A tryptophan on one helix of the target, an HNH endonuclease, is the most distinctive residue of this site. Its broad indole ring offers both a packing surface and a hydrogen bond donor. The site also includes a helical stretch where a leucine lies among polar neighbours.

Target sequence: MARRHSKQDPYGDSHGEEEAPAPPPSCWLCGRATGKTIIWHHPVPKSRGGRDVVPMHAICQQTLTLNFTNSELQRHGMDVESLLANPNVRKFVDWVANKDPDFTATLARKKR

The starting design is a 74-residue minibinder: SPFDGVETVADLERLLRRYRHNPFYANMLRILIRRKRRVLAGLGAEDGLSEAEVMSNIRFAMALMREFPRDLNQ

This is the structural model for those sequences.
């Protein structure tokens, strides 16, 4: 279960005289800034005693779930370098490096 | 599209046979097959997964596999 801790300002930058909310955090997995949607991922499942949360893109979290079992995440999920050692995760991270913060596969899918 | 309407273990196994030589697709398909089988066997709670979540995993993976072919061939 993800928890969100975000400010109301989805833009991240100050454009005027008012103090903007803190910029959105960077995704824990891919390093890109997060956007309007931030997943507060528990690297160790909360039901298994996990207390830490990290910010992630939805697609990055989904990619982890597609490439690791819950048992693997429970054992190694706190170690982002171990996750990135997975060739599929590495390919995914390299693929999204230049995508918008709110990019999803559904948004990028071509209609026929 | 071979990724449309994929819901069952048989659908996923058909895709795995078709794409078994592509490690990016095959790895995800094997994980999805295992999860679908476990939920159908009533073991999903041990994995922290409901049947609805597994179907969400499948739909996301199909969208990803549909999008990745152009990029991954480089």
């Amino acid at each position: 279960m993800a928890r969100r801790h975000s400010k109301q300002d989805p833009y991240g930058d100050s454009h005027g005289e008012e103090e903007a909310p803190a910029p959105p955090p960077s995704c824990w997995l891919c390093g890109r800034a997060t956007g309007k949607t931030i997943i507060w991922h528990h690297p160790v499942p909360k039901s298994r005693g996990g207390r830490d949360v990290v910010p992630m893109h939805a697609i990055c979290q989904q990619t982890l779930t597609l490439n690791f079992t819950n048992s693997e995440l429970q054992r190694h999920g706190m170690d982002v370098e171990s996750l990135l050692a997975n060739p599929n995760v590495r390919k995914f991270v390299d693929w999204v490096a230049n995508k918008d913060p709110d990019f999803t596969a559904t948004l990028a899918r071509k209609k026929r | 599209s071979p990724f449309d309407g994929v819901e069952t273990v048989a659908d996923l196994e058909r895709l795995l046979r078709r794409y078994r030589h592509n490690p990016f697709y095959a790895n995800m398909l094997r994980i999805l097959i295992r999860r679908k089988r476990r939920v159908l066997a009533g073991l999903g709670a041990e994995d922290g997964l409901s049947e609805a979540e597994v179907m969400s995993n499948i739909r996301f993976a199909m969208a990803l596999m549909r999008e990745f072919p152009r990029d991954l061939n480089q």

All structures and outcomes here are computed, so every statement about binding is a model's prediction and not a measurement.

At the start, binder helix 2 places Met28 and Leu32 against the target's Leu66, while helix 4 and the loop after it cover the target's Phe92 and Trp95. Each design is made from the best one so far, called the parent, and compared with it.

The first design carries F68Y, in the loop after helix 4, where the binder's Phe68 rests against target Phe92 and Trp95. Predicted affinity is lower, and the parent stays. The model cannot place this binder reliably, so there are no contacts to show what the added hydroxyl does.

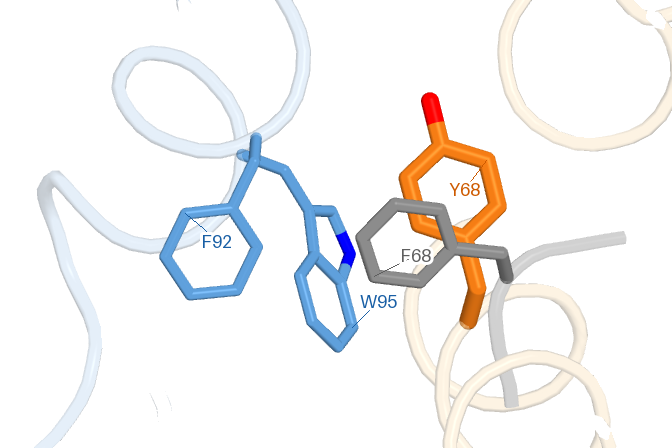
F68Y beside target Phe92 and Trp95, with the old side chain in gray, the new one in orange and target residues in blue. Only one of the repeated predictions is pictured each time, with dashes for its possible hydrogen bonds; only those that persist from model to model count as bonds in the text.

P2D replaces a proline in the binder's N-terminal loop that has no lasting contact with the target. The design scores above the parent and takes its place. Asp2 makes no lasting contact either, but the binder shifts, and its Asn57 takes over from Ala61 against target Leu66. The benefit is presumably indirect.

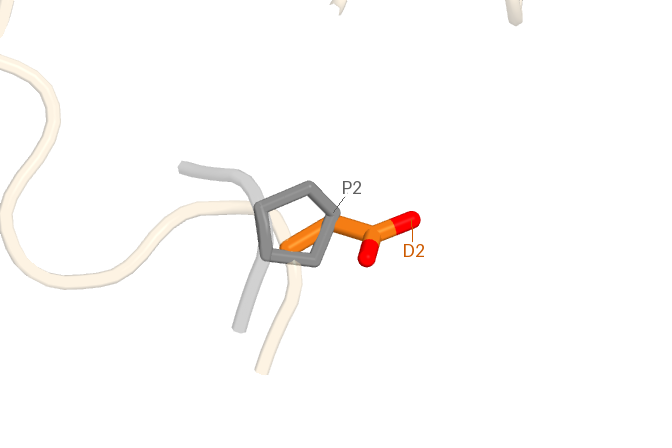
P2D, with no target residue near enough to be drawn.

A61F puts an aromatic ring on helix 4, where Ala61 now only grazes target Leu66. The modelled interface deteriorates sharply. Phe61 does reach Leu66, but the binder moves, losing the hydrogen bond from its Asn27 to target Asn67 and the packing of its Phe68 on target Phe92. The ring probably needs more room than this position offers.

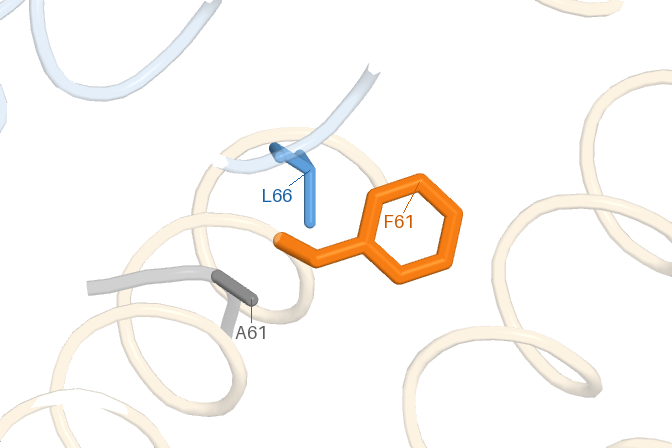
A61F next to target Leu66.

N22E+A61F pairs the same substitution near target Leu66 with a change at Asn22, a binder loop residue with no steady partner. This design scores below the parent. Glu22 stays off the target, Phe61 meets Leu66, and the binder again shifts and loses those same contacts. The penalty is smaller than for A61F alone, so Glu22 may soften it, though no contact of its own explains how.

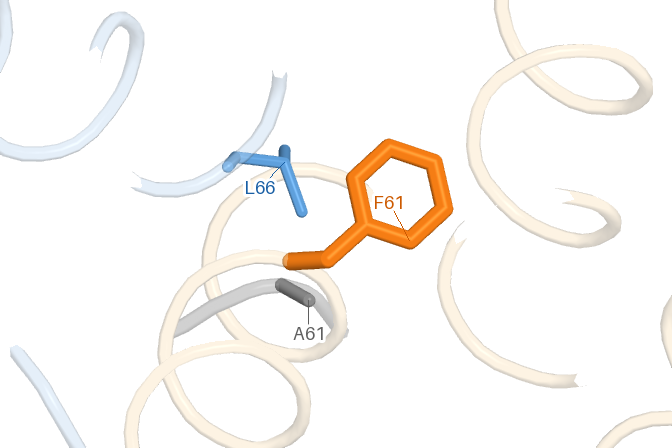
A61F in the N22E+A61F design, with target Leu66.

N22Q+F68Y tries a neutral amide at the noncontacting position 22 and revisits binder Phe68, which in this parent touches target Lys91, Phe92 and Trp95. The pair is predicted to improve binding, and both substitutions are carried forward. Tyr68 keeps Trp95, reaches target Phe103 and Ala105, and hydrogen bonds to the backbone of Thr104. A ring with a polar tip plausibly suits this loop of the target. Yet F68Y alone lowers predicted affinity in the starting design, so any benefit seems to depend on Asp2, Gln22 or both.

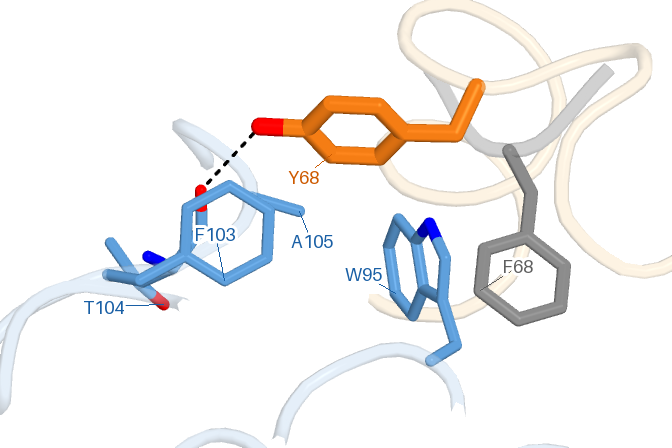
F68Y with target Trp95, Phe103, Thr104 and Ala105, the old binder laid onto the new pose.

L64Y+E67G alters helix 4, where Leu64 lies against target Trp95, and Glu67 touches target Ala105 and Thr106 and bonds to the latter's backbone. Predicted affinity is much lower, and no reliable pose emerges. Tyrosine may crowd the interface, and glycine both removes a side chain and tends to loosen a helix, but their effects cannot be separated.

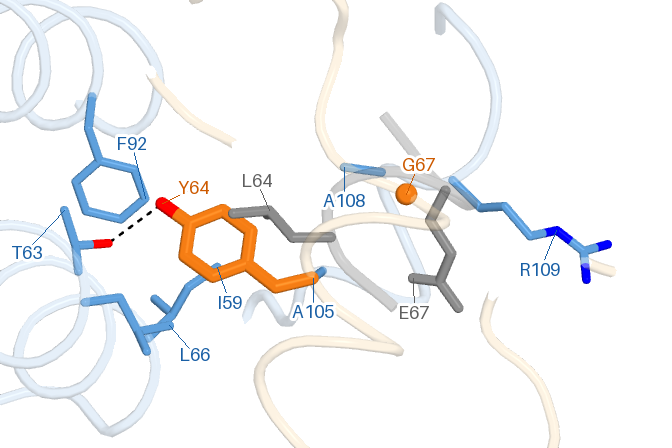
L64Y+E67G among target Ile59, Thr63, Leu66, Phe92, Ala105, Ala108 and Arg109.

In D47Y+L72Y, tyrosines replace Asp47 of helix 3, whose backbone bonds to target Asn70, and Leu72 of the C-terminal loop, which touches target Lys91, Phe92 and Trp95. The modelled interface deteriorates. Tyr47 preserves the backbone bond, but Tyr72 retains only Trp95, and binder Tyr68 leaves target Phe103. A poorer fit at position 72 is one possible cause, and the lost charge at 47 is another.

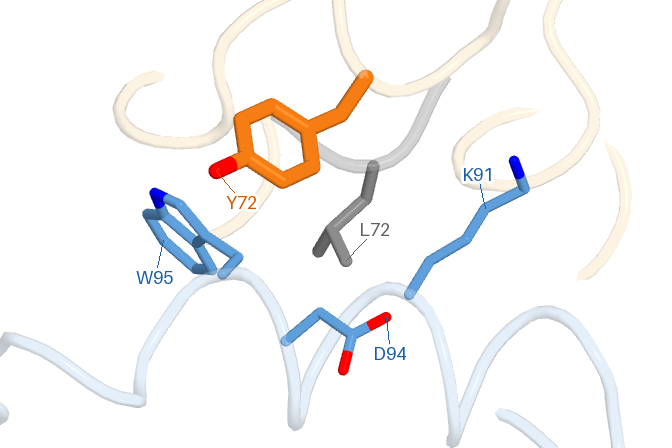
L72Y with target Lys91, Asp94 and Trp95, the old binder laid onto the new pose.

N57Q+L72Q changes that same leucine and lengthens Asn57, which sits on helix 4 against target Leu66. Predicted affinity is essentially unchanged, and the parent is kept. Gln57 only brushes Leu66 and Gln72 lets go of the target, while binder Glu67 and Pro69 settle against target Trp95. These gains may offset the losses, which suggests that Leu72 is not indispensable.

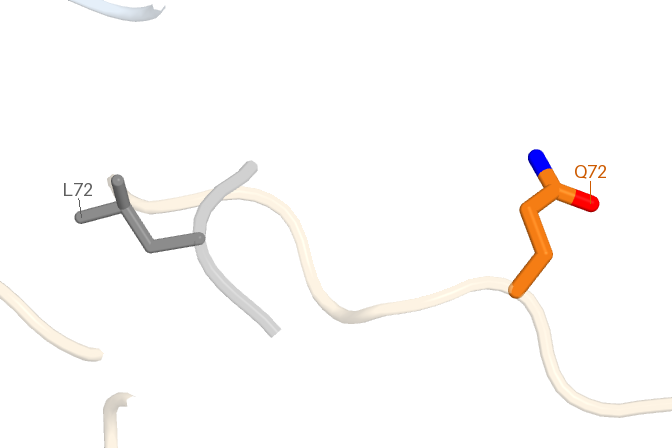
L72Q, the old binder laid onto the new pose, with no target residue close enough to be drawn.

A61F returns on its own, now in the parent carrying Gln22 and Tyr68, where Ala61 still makes only glancing contact with target Leu66. It is predicted to impair binding. Phe61 packs against Leu66, but binder Asn27 again loses its bond to target Asn67, and binder Leu72 parts from target Phe92. In every setting tried, the ring appears to cost more elsewhere than it gains locally.

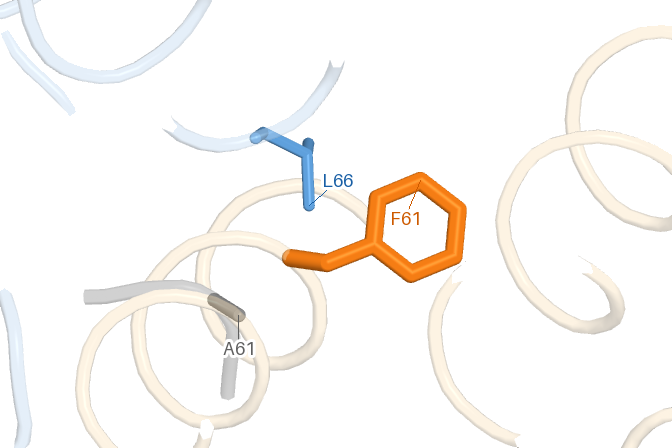
A61F and the target's Leu66.

M28L+L64W changes Met28 of helix 2, which touches target Leu66, and Leu64 of helix 4, which touches target Trp95. The design scores far below the parent. Leu28 keeps its contact, and Trp64 spreads over target Thr63, Leu66, Phe92 and Trp95, but the binder shifts and its Phe24 loses Thr63 and Phe92. Excess bulk at 64 would fit both this result and the Tyr64 design, although neither isolates it.

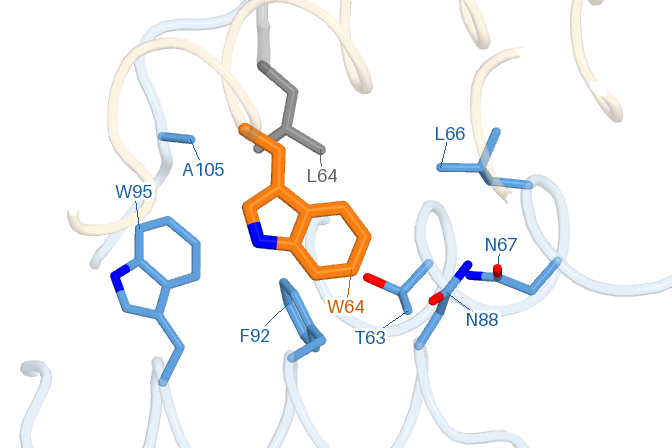
L64W amid target Thr63, Leu66, Asn67, Asn88, Phe92, Trp95 and Ala105.

F24I removes a ring from helix 2 that contacts target Thr63, Asn88 and Phe92. Predicted affinity is lower. Ile24 touches target Asn88 and Lys91 but reaches neither Thr63 nor Phe92, and farther away binder Asp71 loses its hydrogen bond to target Trp95. The shorter, branched side chain probably cannot bridge the target's helices as phenylalanine does.

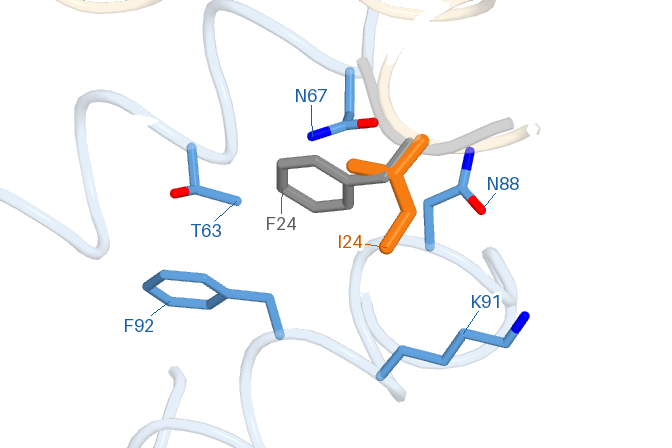
F24I with target Thr63, Asn67, Asn88, Lys91 and Phe92.

F24I+D47E repeats that substitution and lengthens binder Asp47, whose backbone bonds to target Asn70. The modelled interface deteriorates greatly. Glu47 adds a side-chain hydrogen bond to Asn70, yet the binder moves and its Asn57 leaves target Leu66. Since the drop exceeds that for F24I alone, glutamate seems to do harm in this background despite its extra bond.

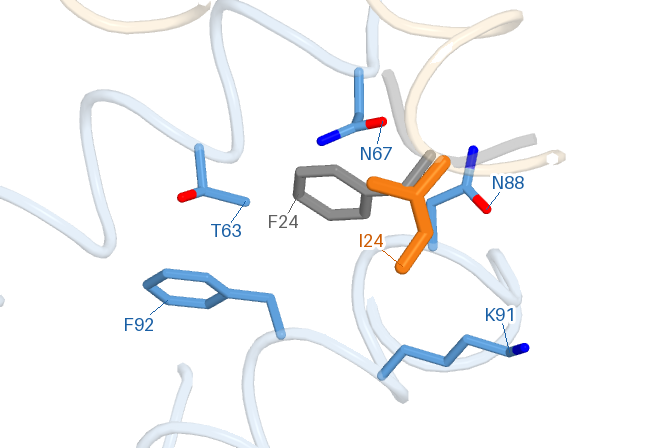
F24I in the F24I+D47E design, with target Thr63, Asn67, Asn88, Lys91 and Phe92.

D71F acts on the binder's C-terminal loop, where Asp71 both leans on target Trp95 and hydrogen bonds to it. The substitution is predicted to impair binding severely. Phe71 touches target Lys91 and Trp95, but the bond is gone and the pose changes. A carboxylate can accept a hydrogen bond from the indole NH, and added hydrophobic surface apparently does not replace that.

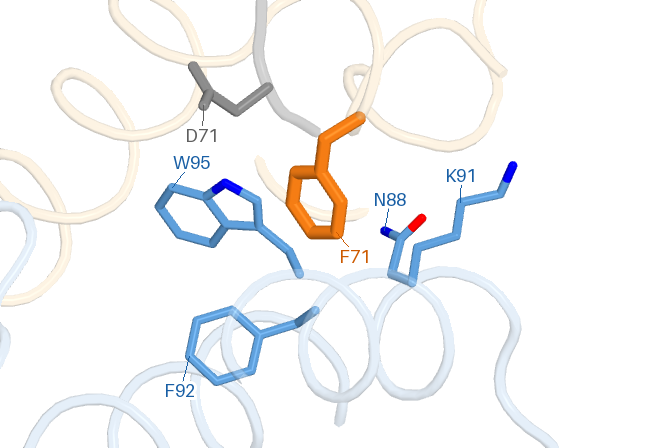
D71F near target Asn88, Lys91, Phe92 and Trp95.

R66V+D71A trims the same partner of target Trp95 and replaces Arg66, a helix 4 residue with no steady target contact. This design falls far below the parent. Ala71 still touches Trp95 but cannot bond to it. Valine, a poor helix former, may contribute, but the missing hydrogen bond is shared with D71F and is the likelier cause.

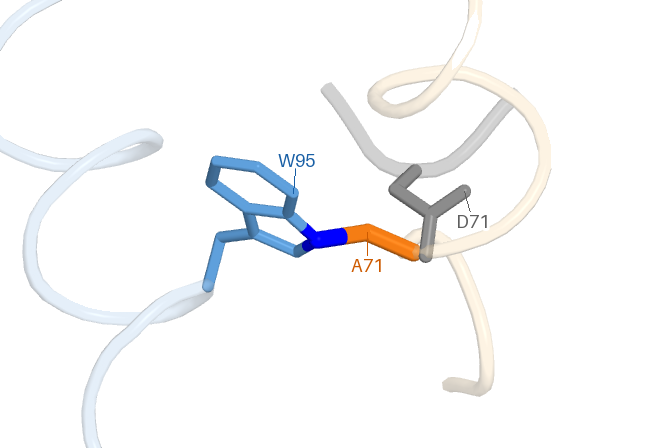
D71A beside target Trp95.

I31Y+A63N changes Ile31 of helix 2, which lies on target Leu66, Asn67 and Phe68, and Ala63 of helix 4, which skims target Ala105 and Thr106. Predicted affinity is far lower. Tyr31 hydrogen bonds to target Glu72 and the Asn67 backbone but gives up Leu66, while Asn63 makes only faint contacts and the binder shifts. The new polar bonds may be a poor exchange for covering Leu66, though either substitution could be responsible.

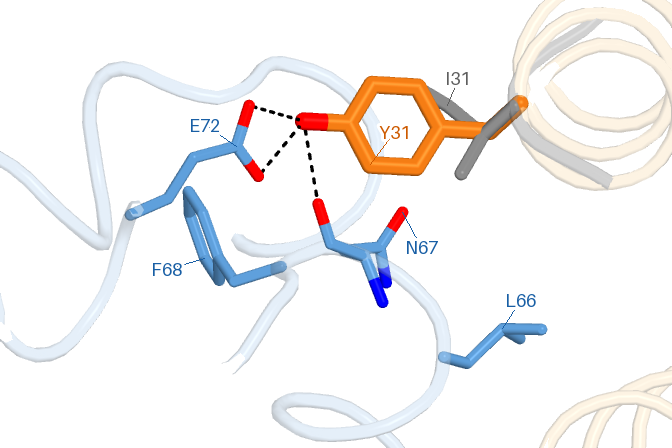
I31Y with target Leu66, Asn67, Phe68 and Glu72, the old binder laid onto the new pose.

F24M+A63V puts a flexible chain in place of the binder ring that spans target Thr63, Asn88 and Phe92, and enlarges the alanine beside target Ala105 and Thr106. The modelled interface deteriorates badly. Like isoleucine, Met24 contacts Asn88 and Lys91 and misses Thr63 and Phe92. Val63 meets target Ala105 and Leu107 in a shifted pose. This again suggests a need for the ring at 24, although valine may share the blame.

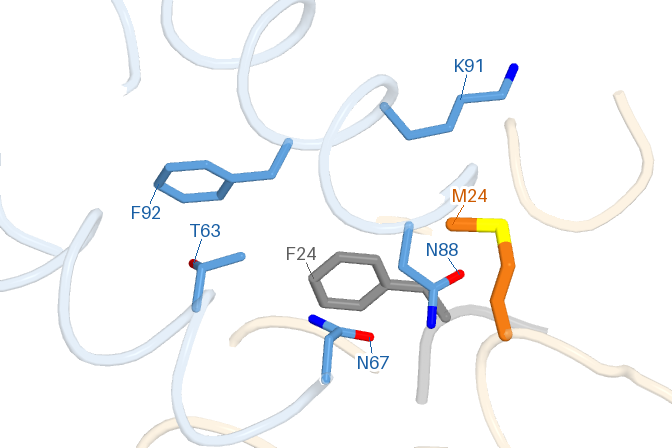
F24M with target Thr63, Asn67, Asn88, Lys91 and Phe92.

G44A+G48D replaces Gly44 of helix 3, which has no steady target contact, and Gly48 in the following loop, which just reaches target Ser47 and Asn70. Predicted affinity is higher, and the design becomes the parent. Asp48 forms a salt bridge with target Arg48, packs against and hydrogen bonds to Ser47, and bonds through its backbone to Asn70. Charge pairing is a likely reason for the gain. Ala44 remains off the target but may steady its helix, so neither substitution can take sole credit.

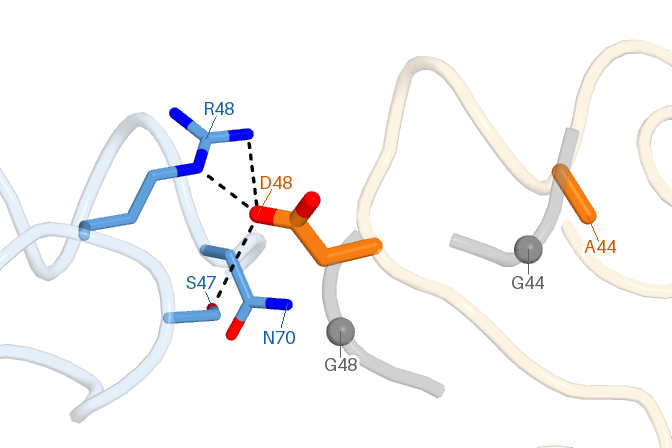
G44A+G48D with target Ser47, Arg48 and Asn70.

This last parent, P2D+N22Q+G44A+G48D+F68Y, is the best design overall. Its interface is confidently modelled, and its predicted affinity is far higher than that of the start.

Final sequence: SDFDGVETVADLERLLRRYRHQPFYANMLRILIRRKRRVLAGLAAEDDLSEAEVMSNIRFAMALMREYPRDLNQ

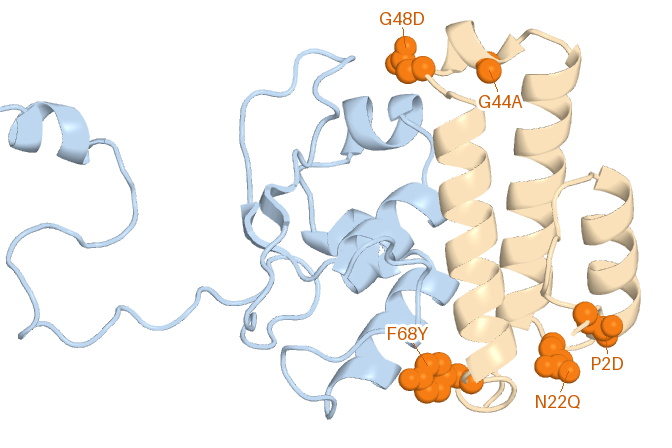
The whole final complex, with the target in pale blue, the binder in pale orange and the side chains that differ from the start as orange spheres.

The predictions favor a binder that serves both sides of the chemistry of target Trp95: packing from Leu64 and Tyr68, and a hydrogen bond from Asp71. Tyr68 also reaches target Phe103 and Ala105, though it is favored only alongside Asp2 and Gln22. Binder position 24 appears to need an aromatic ring that reaches target Phe92, while position 72 is more forgiving. Target Leu66 is covered by the binder's hydrophobic Met28, Ile31 and Phe60, together with Asn57 and with Arg35, which bonds to the nearby target backbone. Phe60 and Arg35 are never varied, so their roles rest on the structure alone. At the target's Ser47 and Arg48, the favored design offers an acidic side chain from binder position 48.

The predictions disfavor phenylalanine at binder position 61, removal of the ring at 24 and loss of the hydrogen bond acceptor at 71. With less certainty, because the substitutions come in pairs, they also disfavor large aromatics at 31 and 64 and larger side chains at 47 and 63. Against this target, a side chain that gains contacts of its own often lowers predicted affinity when the rest of the binder has to move to accommodate it.